The surface covered by this antibody Fv lies on molybdopterin-guanine dinucleotide biosynthesis protein B from Oceanobacillus, and consists of an extended loop, a short strand and parts of two helices. Every structure and every statement about binding here comes from computational prediction rather than measurement.

The target sequence is: MQIIQIVGYKNSGKTTLATKVIETLSKQGKNVASLKHHGHGGVPTGLENTDSMKHKQSGAVVAGVEGDGVLQLVKQTWTIKEMIACYKWMNIETIVMEGFKNEPFPKVVLINRKEELNLLKEVENIQAVILPFEWRDLHLPYPTFCHSEYNVFCAWLMDHLELGFHI

The starting design is: VH: QVQLVQSGAEVRKPGASVKVSCKASGDISSGASISWVRQAPGQGLEWMGSITPLIDLTAYAQKFQGRVTITADESTSTAYMELSSLRSEDTAIYYCARGTRRRNGLDSWGKGTLVTVSS VL: DIQMTQSPSTLSASIGDRVTITCRASEGIYNYLAWYQQKPGKAPKLLIYKASNLQSGAPSRFSGSGSGTDFTLTISSLQPDDFATYYCQQNYRPPFTFGGGTKLEIK

Binder residues carry the prefix H: for the heavy chain or L: for the light chain, and target residues carry none. Numbering is sequential along each chain. Each candidate is made from, and compared with, the working design, which is the best one so far.

The first candidate combines H:R102G and L:F96Y. H:R102, in CDR-H3, forms a salt bridge with D137, and L:F96, in CDR-L3, packs against P141. The candidate ranks far lower and is set aside. No reliable binding pose emerges. Glycine may loosen the loop, or the tyrosine hydroxyl may suit a nonpolar contact poorly, but the two effects cannot be separated.

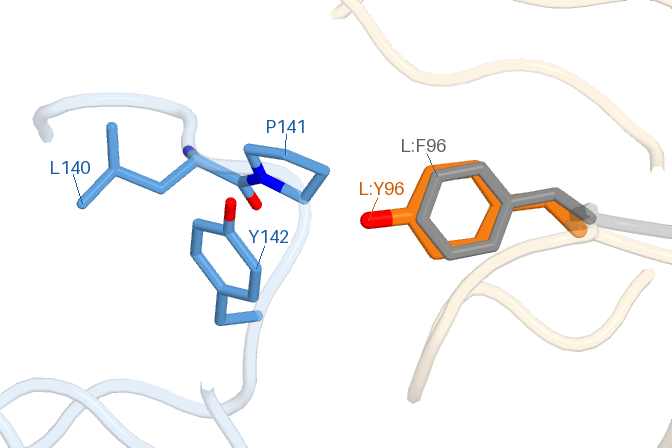
L:F96Y near L140, P141 and Y142, with the old side chain gray, the new one orange and target residues blue. Dashes in these pictures mark polar contacts in a single prediction; the text follows the consensus of the predictions, so the two can differ.

Next, L:P94G replaces a CDR-L3 proline that rests on P141. The predicted effect is positive, and this becomes the working design. The glycine makes a backbone-to-backbone hydrogen bond with P141, while H:G99 loses its bond to H139. Proline lacks an amide hydrogen and restricts the chain, whereas glycine has that hydrogen and probably lets the backbones approach closely.

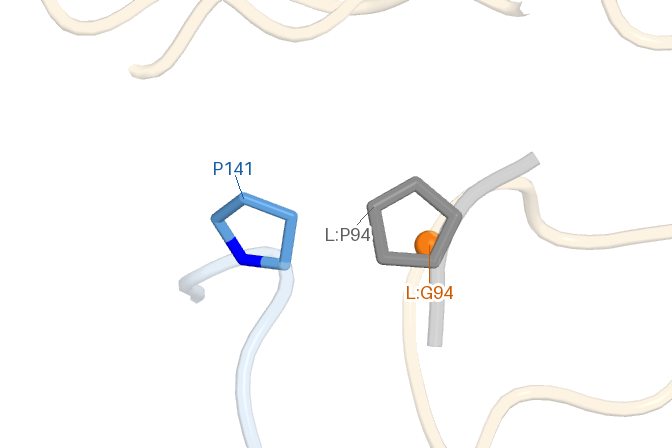
L:P94G beside P141.

H:S33T and H:R101W are tried together. The CDR-H1 serine touches and hydrogen-bonds to H139, and the CDR-H3 arginine lies against D137, H139 and T144, bonding to the T144 backbone. The pair is expected to reduce affinity sharply and is rejected. The model finds no convincing pose. Either a branched threonine or a bulky indole could crowd the space around H139.

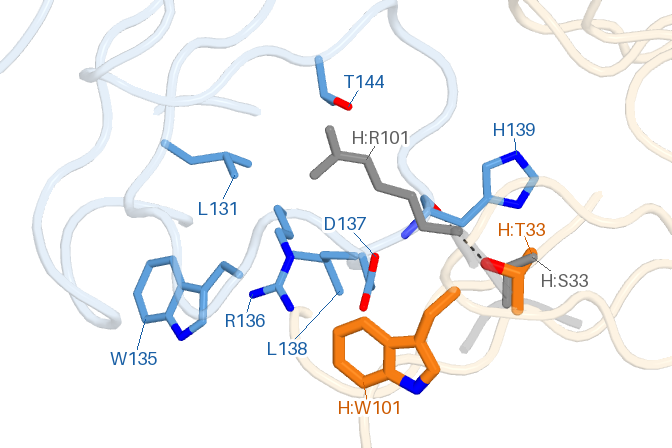
H:S33T and H:R101W near the target stretch from W135 to H139 and T144.

Another candidate pairs H:T52Y with L:Y92L. H:T52, in CDR-H2, hydrogen-bonds to the H139 backbone, while L:Y92, in CDR-L3, packs on P143 and bonds to W156 and H160. It ranks much lower and is dropped. The binding mode becomes uncertain. Leucine cannot make the tyrosine's side-chain hydrogen bonds, and tyrosine may be too large for the threonine's place, so either could be responsible.

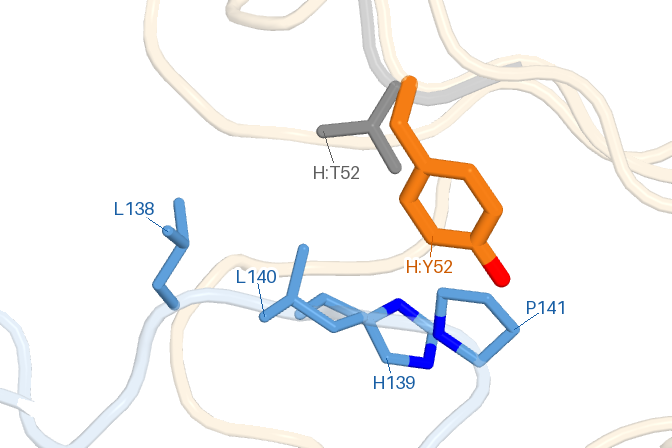
H:T52Y beside the loop from L138 to P141.

In CDR-L1, L:G28N and L:Y30D alter a glycine with no steady contact and a tyrosine that lies on W156 and H160 and hydrogen-bonds to D159. Together they are expected to enhance affinity, and both enter the working design. L:N28 packs against H160, and L:D30 hydrogen-bonds to it. Elsewhere, L:R93 gains bonds to the backbone of I126 and Q127, and H:R102 now packs on D137. Short polar side chains may suit this histidine and let the light chain settle better, although neither mutation can claim the gain alone.

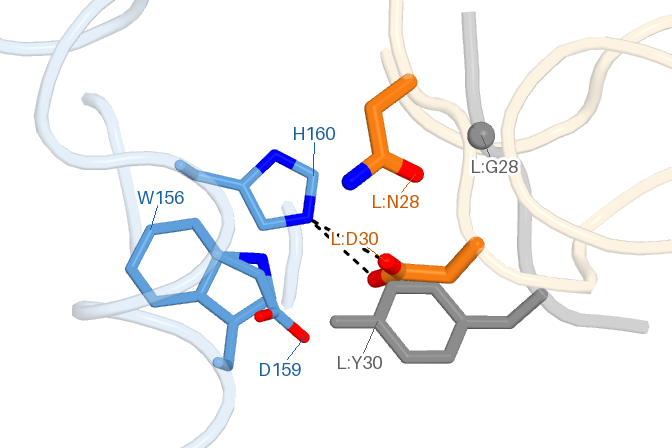
L:G28N and L:Y30D facing W156, D159 and H160.

H:R101K shortens an arginine that now runs along R136 to H139 and T144, bonding to the backbones of R136 and T144. The predicted effect is neutral, so arginine stays. Lysine only grazes D137, but neighboring H:R102 gives up its D137 salt bridge, bonds to the R136 backbone and pairs with E149. This rearrangement may compensate for the lost contacts.

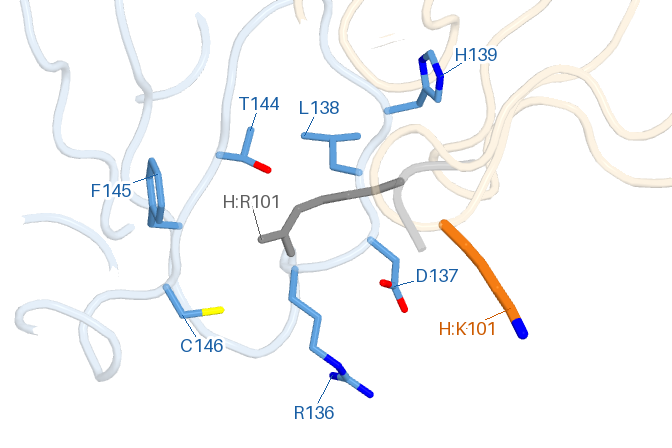
H:R101K near R136 to H139 and T144 to C146.

H:G31A and H:I55F come next. The CDR-H1 glycine shares a backbone hydrogen bond with H139, and the CDR-H2 isoleucine packs on L117 while its backbone bonds to K121. The candidate ranks lower and is not kept. Both hydrogen bonds survive, alanine adds contact with D137, and phenylalanine reaches K114 and L138 as well as L117. These contacts do not explain the decline, but they show that touching more of the target is no guarantee of improvement.

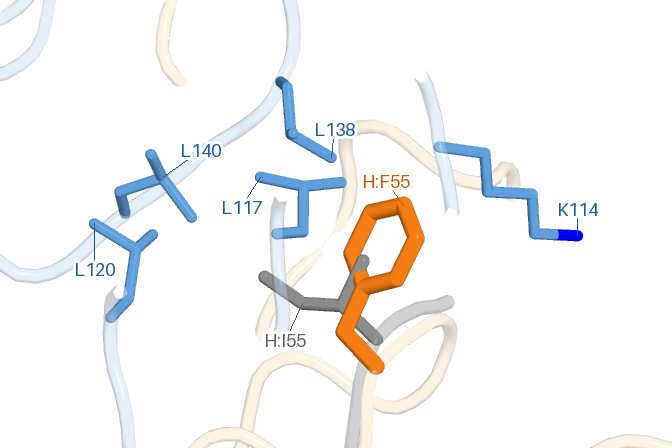
H:I55F among K114, L117, L120, L138 and L140.

L:R93W replaces a CDR-L3 arginine that packs on Q127 and P143 and hydrogen-bonds to the I126 backbone and to both backbone and side chain of Q127. The predicted effect is strongly negative, and arginine is retained. Tryptophan lies against all three residues without making those bonds, and L:E27 loses contact with L163. The exposed polar groups here probably need a flexible donor with several hydrogens to offer.

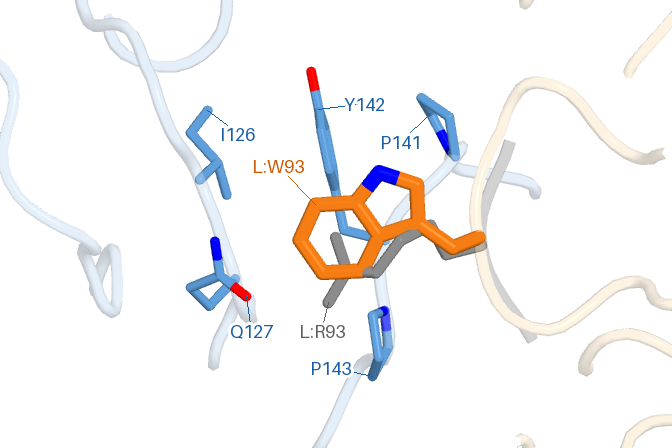
L:R93W near I126, Q127 and P141 to P143.

H:T52L changes, on its own, the threonine bonded to the H139 backbone. It is expected to reduce affinity and is discarded. Leucine only brushes H139 and L140, and H:R102 stops packing on D137. The likely cost is losing a small, well-placed hydroxyl, which fits the earlier tyrosine result too.

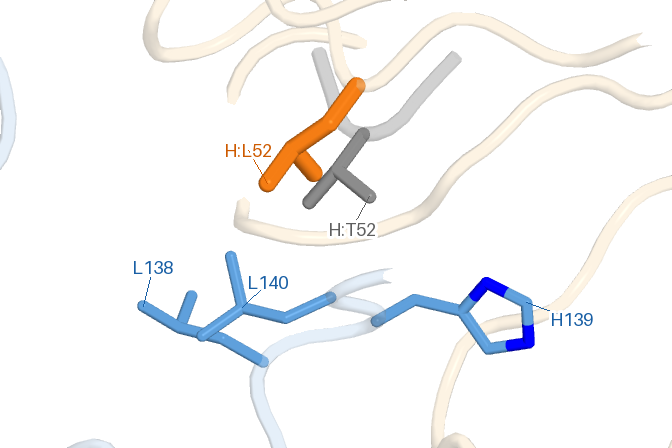
H:T52L beside L138, H139 and L140.

L:F96I alters the ring that now packs against both H139 and P141. This candidate ranks far lower, so phenylalanine remains. Isoleucine makes no lasting contact, and L:R93 loses its hydrogen bonds to I126 and Q127. A broad, flat side chain seems necessary to reach the two target rings and may steady the rest of CDR-L3.

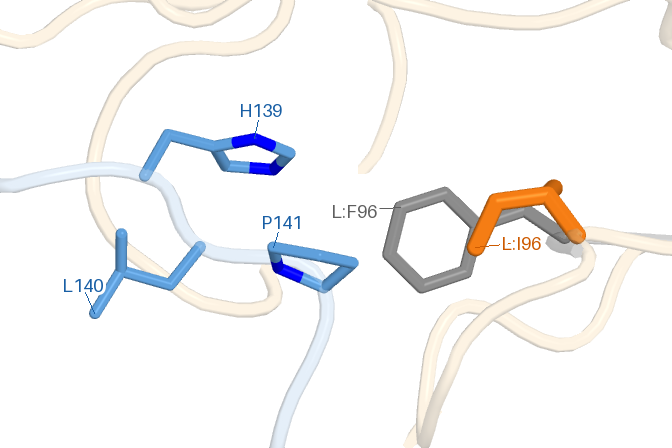
L:F96I near H139, L140 and P141.

H:A59I enlarges a CDR-H2 alanine that touches P141. Predicted affinity is essentially unchanged, and the working design stands. Isoleucine touches the same proline and nothing new, which suggests room for extra bulk but no reward for it.

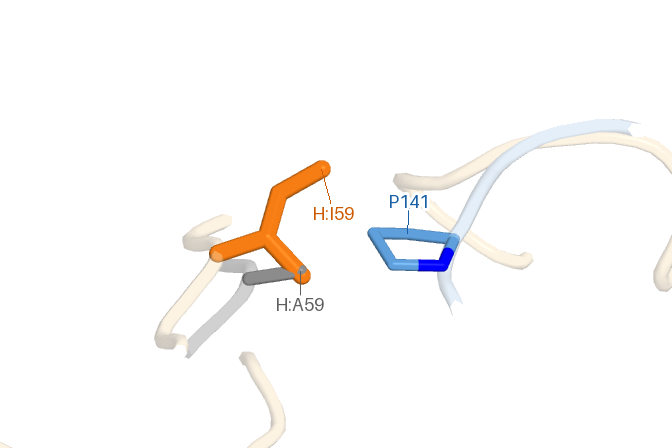
H:A59I beside P141.

H:D56S in CDR-H2 and H:T100I in CDR-H3 change residues that merely skim K121 and H139, respectively. The candidate ranks about level and is not adopted. Both replacements remain just as marginal, and H:R102 loses its packing on D137. These side chains apparently contribute little.

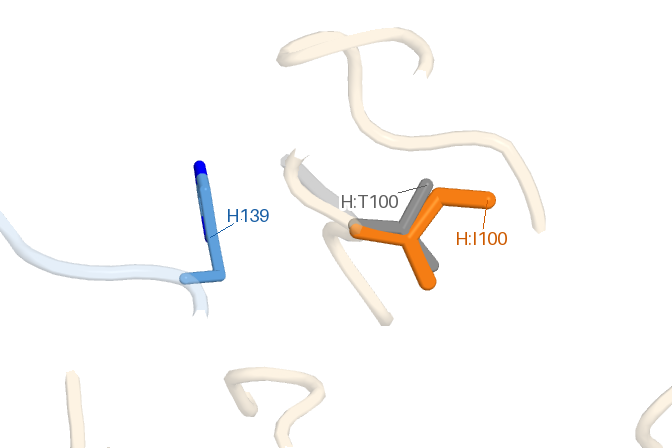
H:T100I near H139.

L:G94R puts a long side chain on the glycine whose backbone bonds to P141. A large reduction in affinity is expected, and glycine is kept. Arginine packs on P141 without that bond. H:R102 also loses D137, although H:N104 gains a bond to H139 and L:Y92 packs on W156. Since arginine has an amide hydrogen too, glycine's advantage probably depends on its small size or backbone freedom.

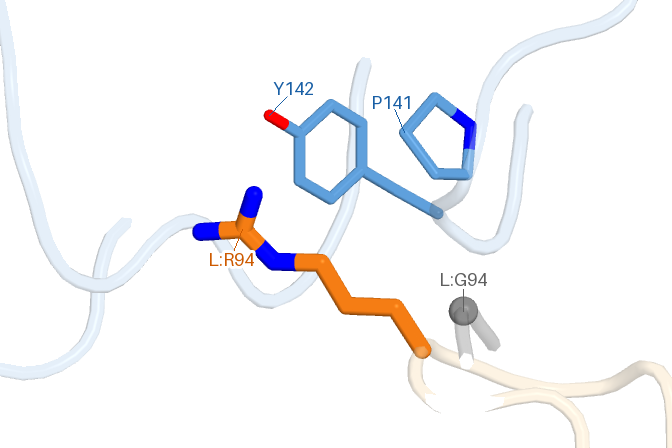
L:G94R beside P141 and Y142.

H:L57W and L:N28Q enlarge a CDR-H2 leucine on P141 and the asparagine on H160. The predicted effect is strongly negative, and neither is carried forward. Tryptophan spreads across L120, K121 and L140 to Y142, while glutamine still touches H160. H:L54 and H:I55 pick up contacts with K114, but H:I55 loses its bond to K121 and the light chain loses packing on H160 and L163. Added bulk may shift the whole Fv, though the blame cannot be assigned to one mutation.

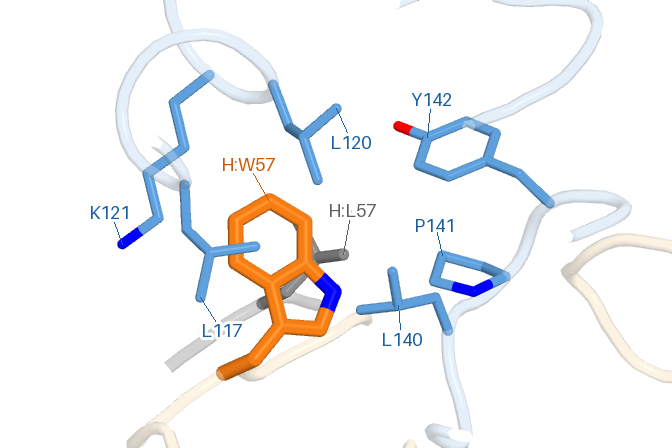
H:L57W among L117, L120, K121 and L140 to Y142.

L:N28G and L:G94P restore two starting residues, replacing the asparagine on H160 and the glycine bonded to P141. The candidate ranks far lower and is rejected. Glycine scarcely reaches H160, and proline returns to simple packing on P141. H:G99 regains its H139 bond, but L:R93 loses its bonds to the target backbone and L:E27 leaves L163. Evidently L:D30 alone does not preserve the light chain's modelled fit.

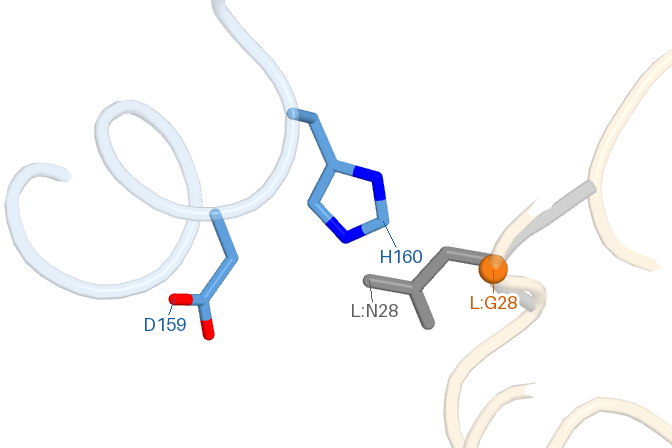
L:N28G near D159 and H160.

H:G99Y and H:T100Q alter two CDR-H3 residues in faint contact with H139. The predicted effect is negligible, and the working design is unchanged. Tyrosine packs on H139, glutamine has no steady partner, and L:R93 loses contact with P143. Any benefit of the new packing may be offset by these losses.

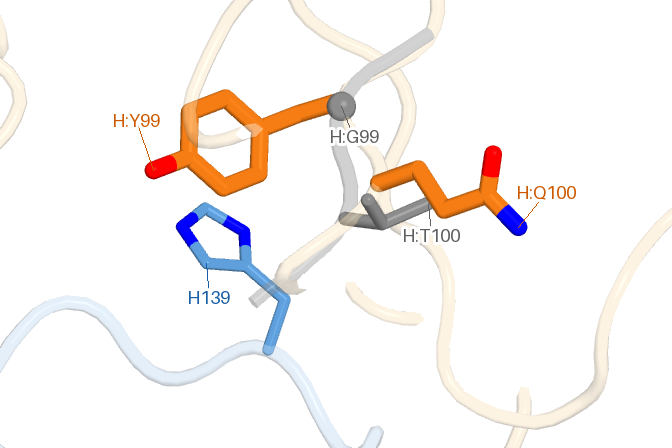
H:G99Y and H:T100Q near H139.

H:T100A and H:R102N replace the threonine skimming H139 and the arginine that forms a salt bridge with D137 close to positively charged R136. The candidate ranks about the same and is not taken up. Both new residues make only glancing contacts, and L:R93 loses its P143 packing and its bond to the Q127 backbone. The salt bridge appears dispensable, perhaps because repulsion from R136 cancels part of its value.

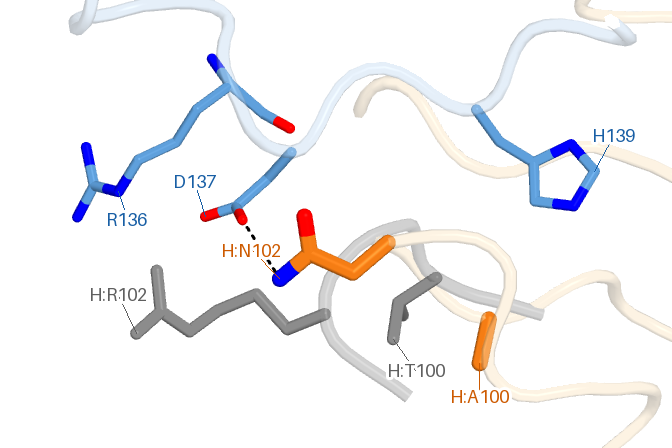
H:T100A and H:R102N near R136, D137 and H139.

The best design overall carries L:G28N, L:Y30D and L:P94G. It ranks far higher than the start, and its interface is predicted with confidence.

Its sequence is: VH: QVQLVQSGAEVRKPGASVKVSCKASGDISSGASISWVRQAPGQGLEWMGSITPLIDLTAYAQKFQGRVTITADESTSTAYMELSSLRSEDTAIYYCARGTRRRNGLDSWGKGTLVTVSS VL: DIQMTQSPSTLSASIGDRVTITCRASENIDNYLAWYQQKPGKAPKLLIYKASNLQSGAPSRFSGSGSGTDFTLTISSLQPDDFATYYCQQNYRGPFTFGGGTKLEIK

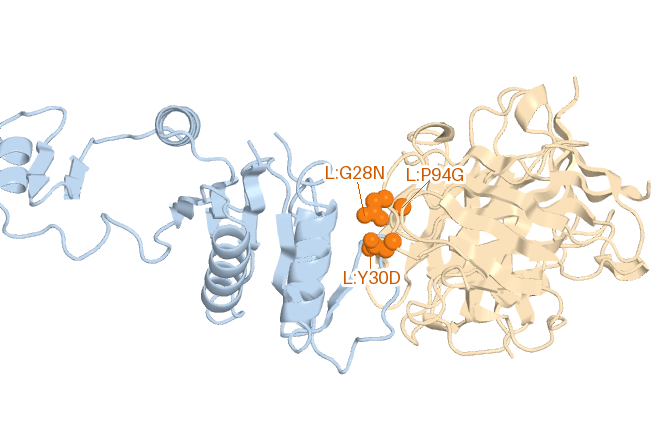
The final complex, with the target pale blue, the binder pale orange and side chains that differ from the start as orange spheres.

Against this target, the predictions favor a close fit to the loop around H139 and P141, with hydrogen bonds to exposed backbone. That means glycine at L:94, a small hydroxyl at H:52, phenylalanine at L:96, and arginine at L:93 to reach I126 and Q127. Near H160 they favor the short polar pair L:N28 and L:D30. H:G31, H:S33, H:I55, H:L57 and L:Y92 also carry the modelled interface and are best retained, though they were changed only in pairs. H:R101 can give way to lysine, and H:56, H:59, H:99, H:100 and H:102 tolerate some substitutions without predicted gain. The changes to avoid are proline or a bulky side chain at L:94, loss of the ring at L:96, and large hydrophobic residues in place of hydrogen-bonding ones, even when they touch more of the target.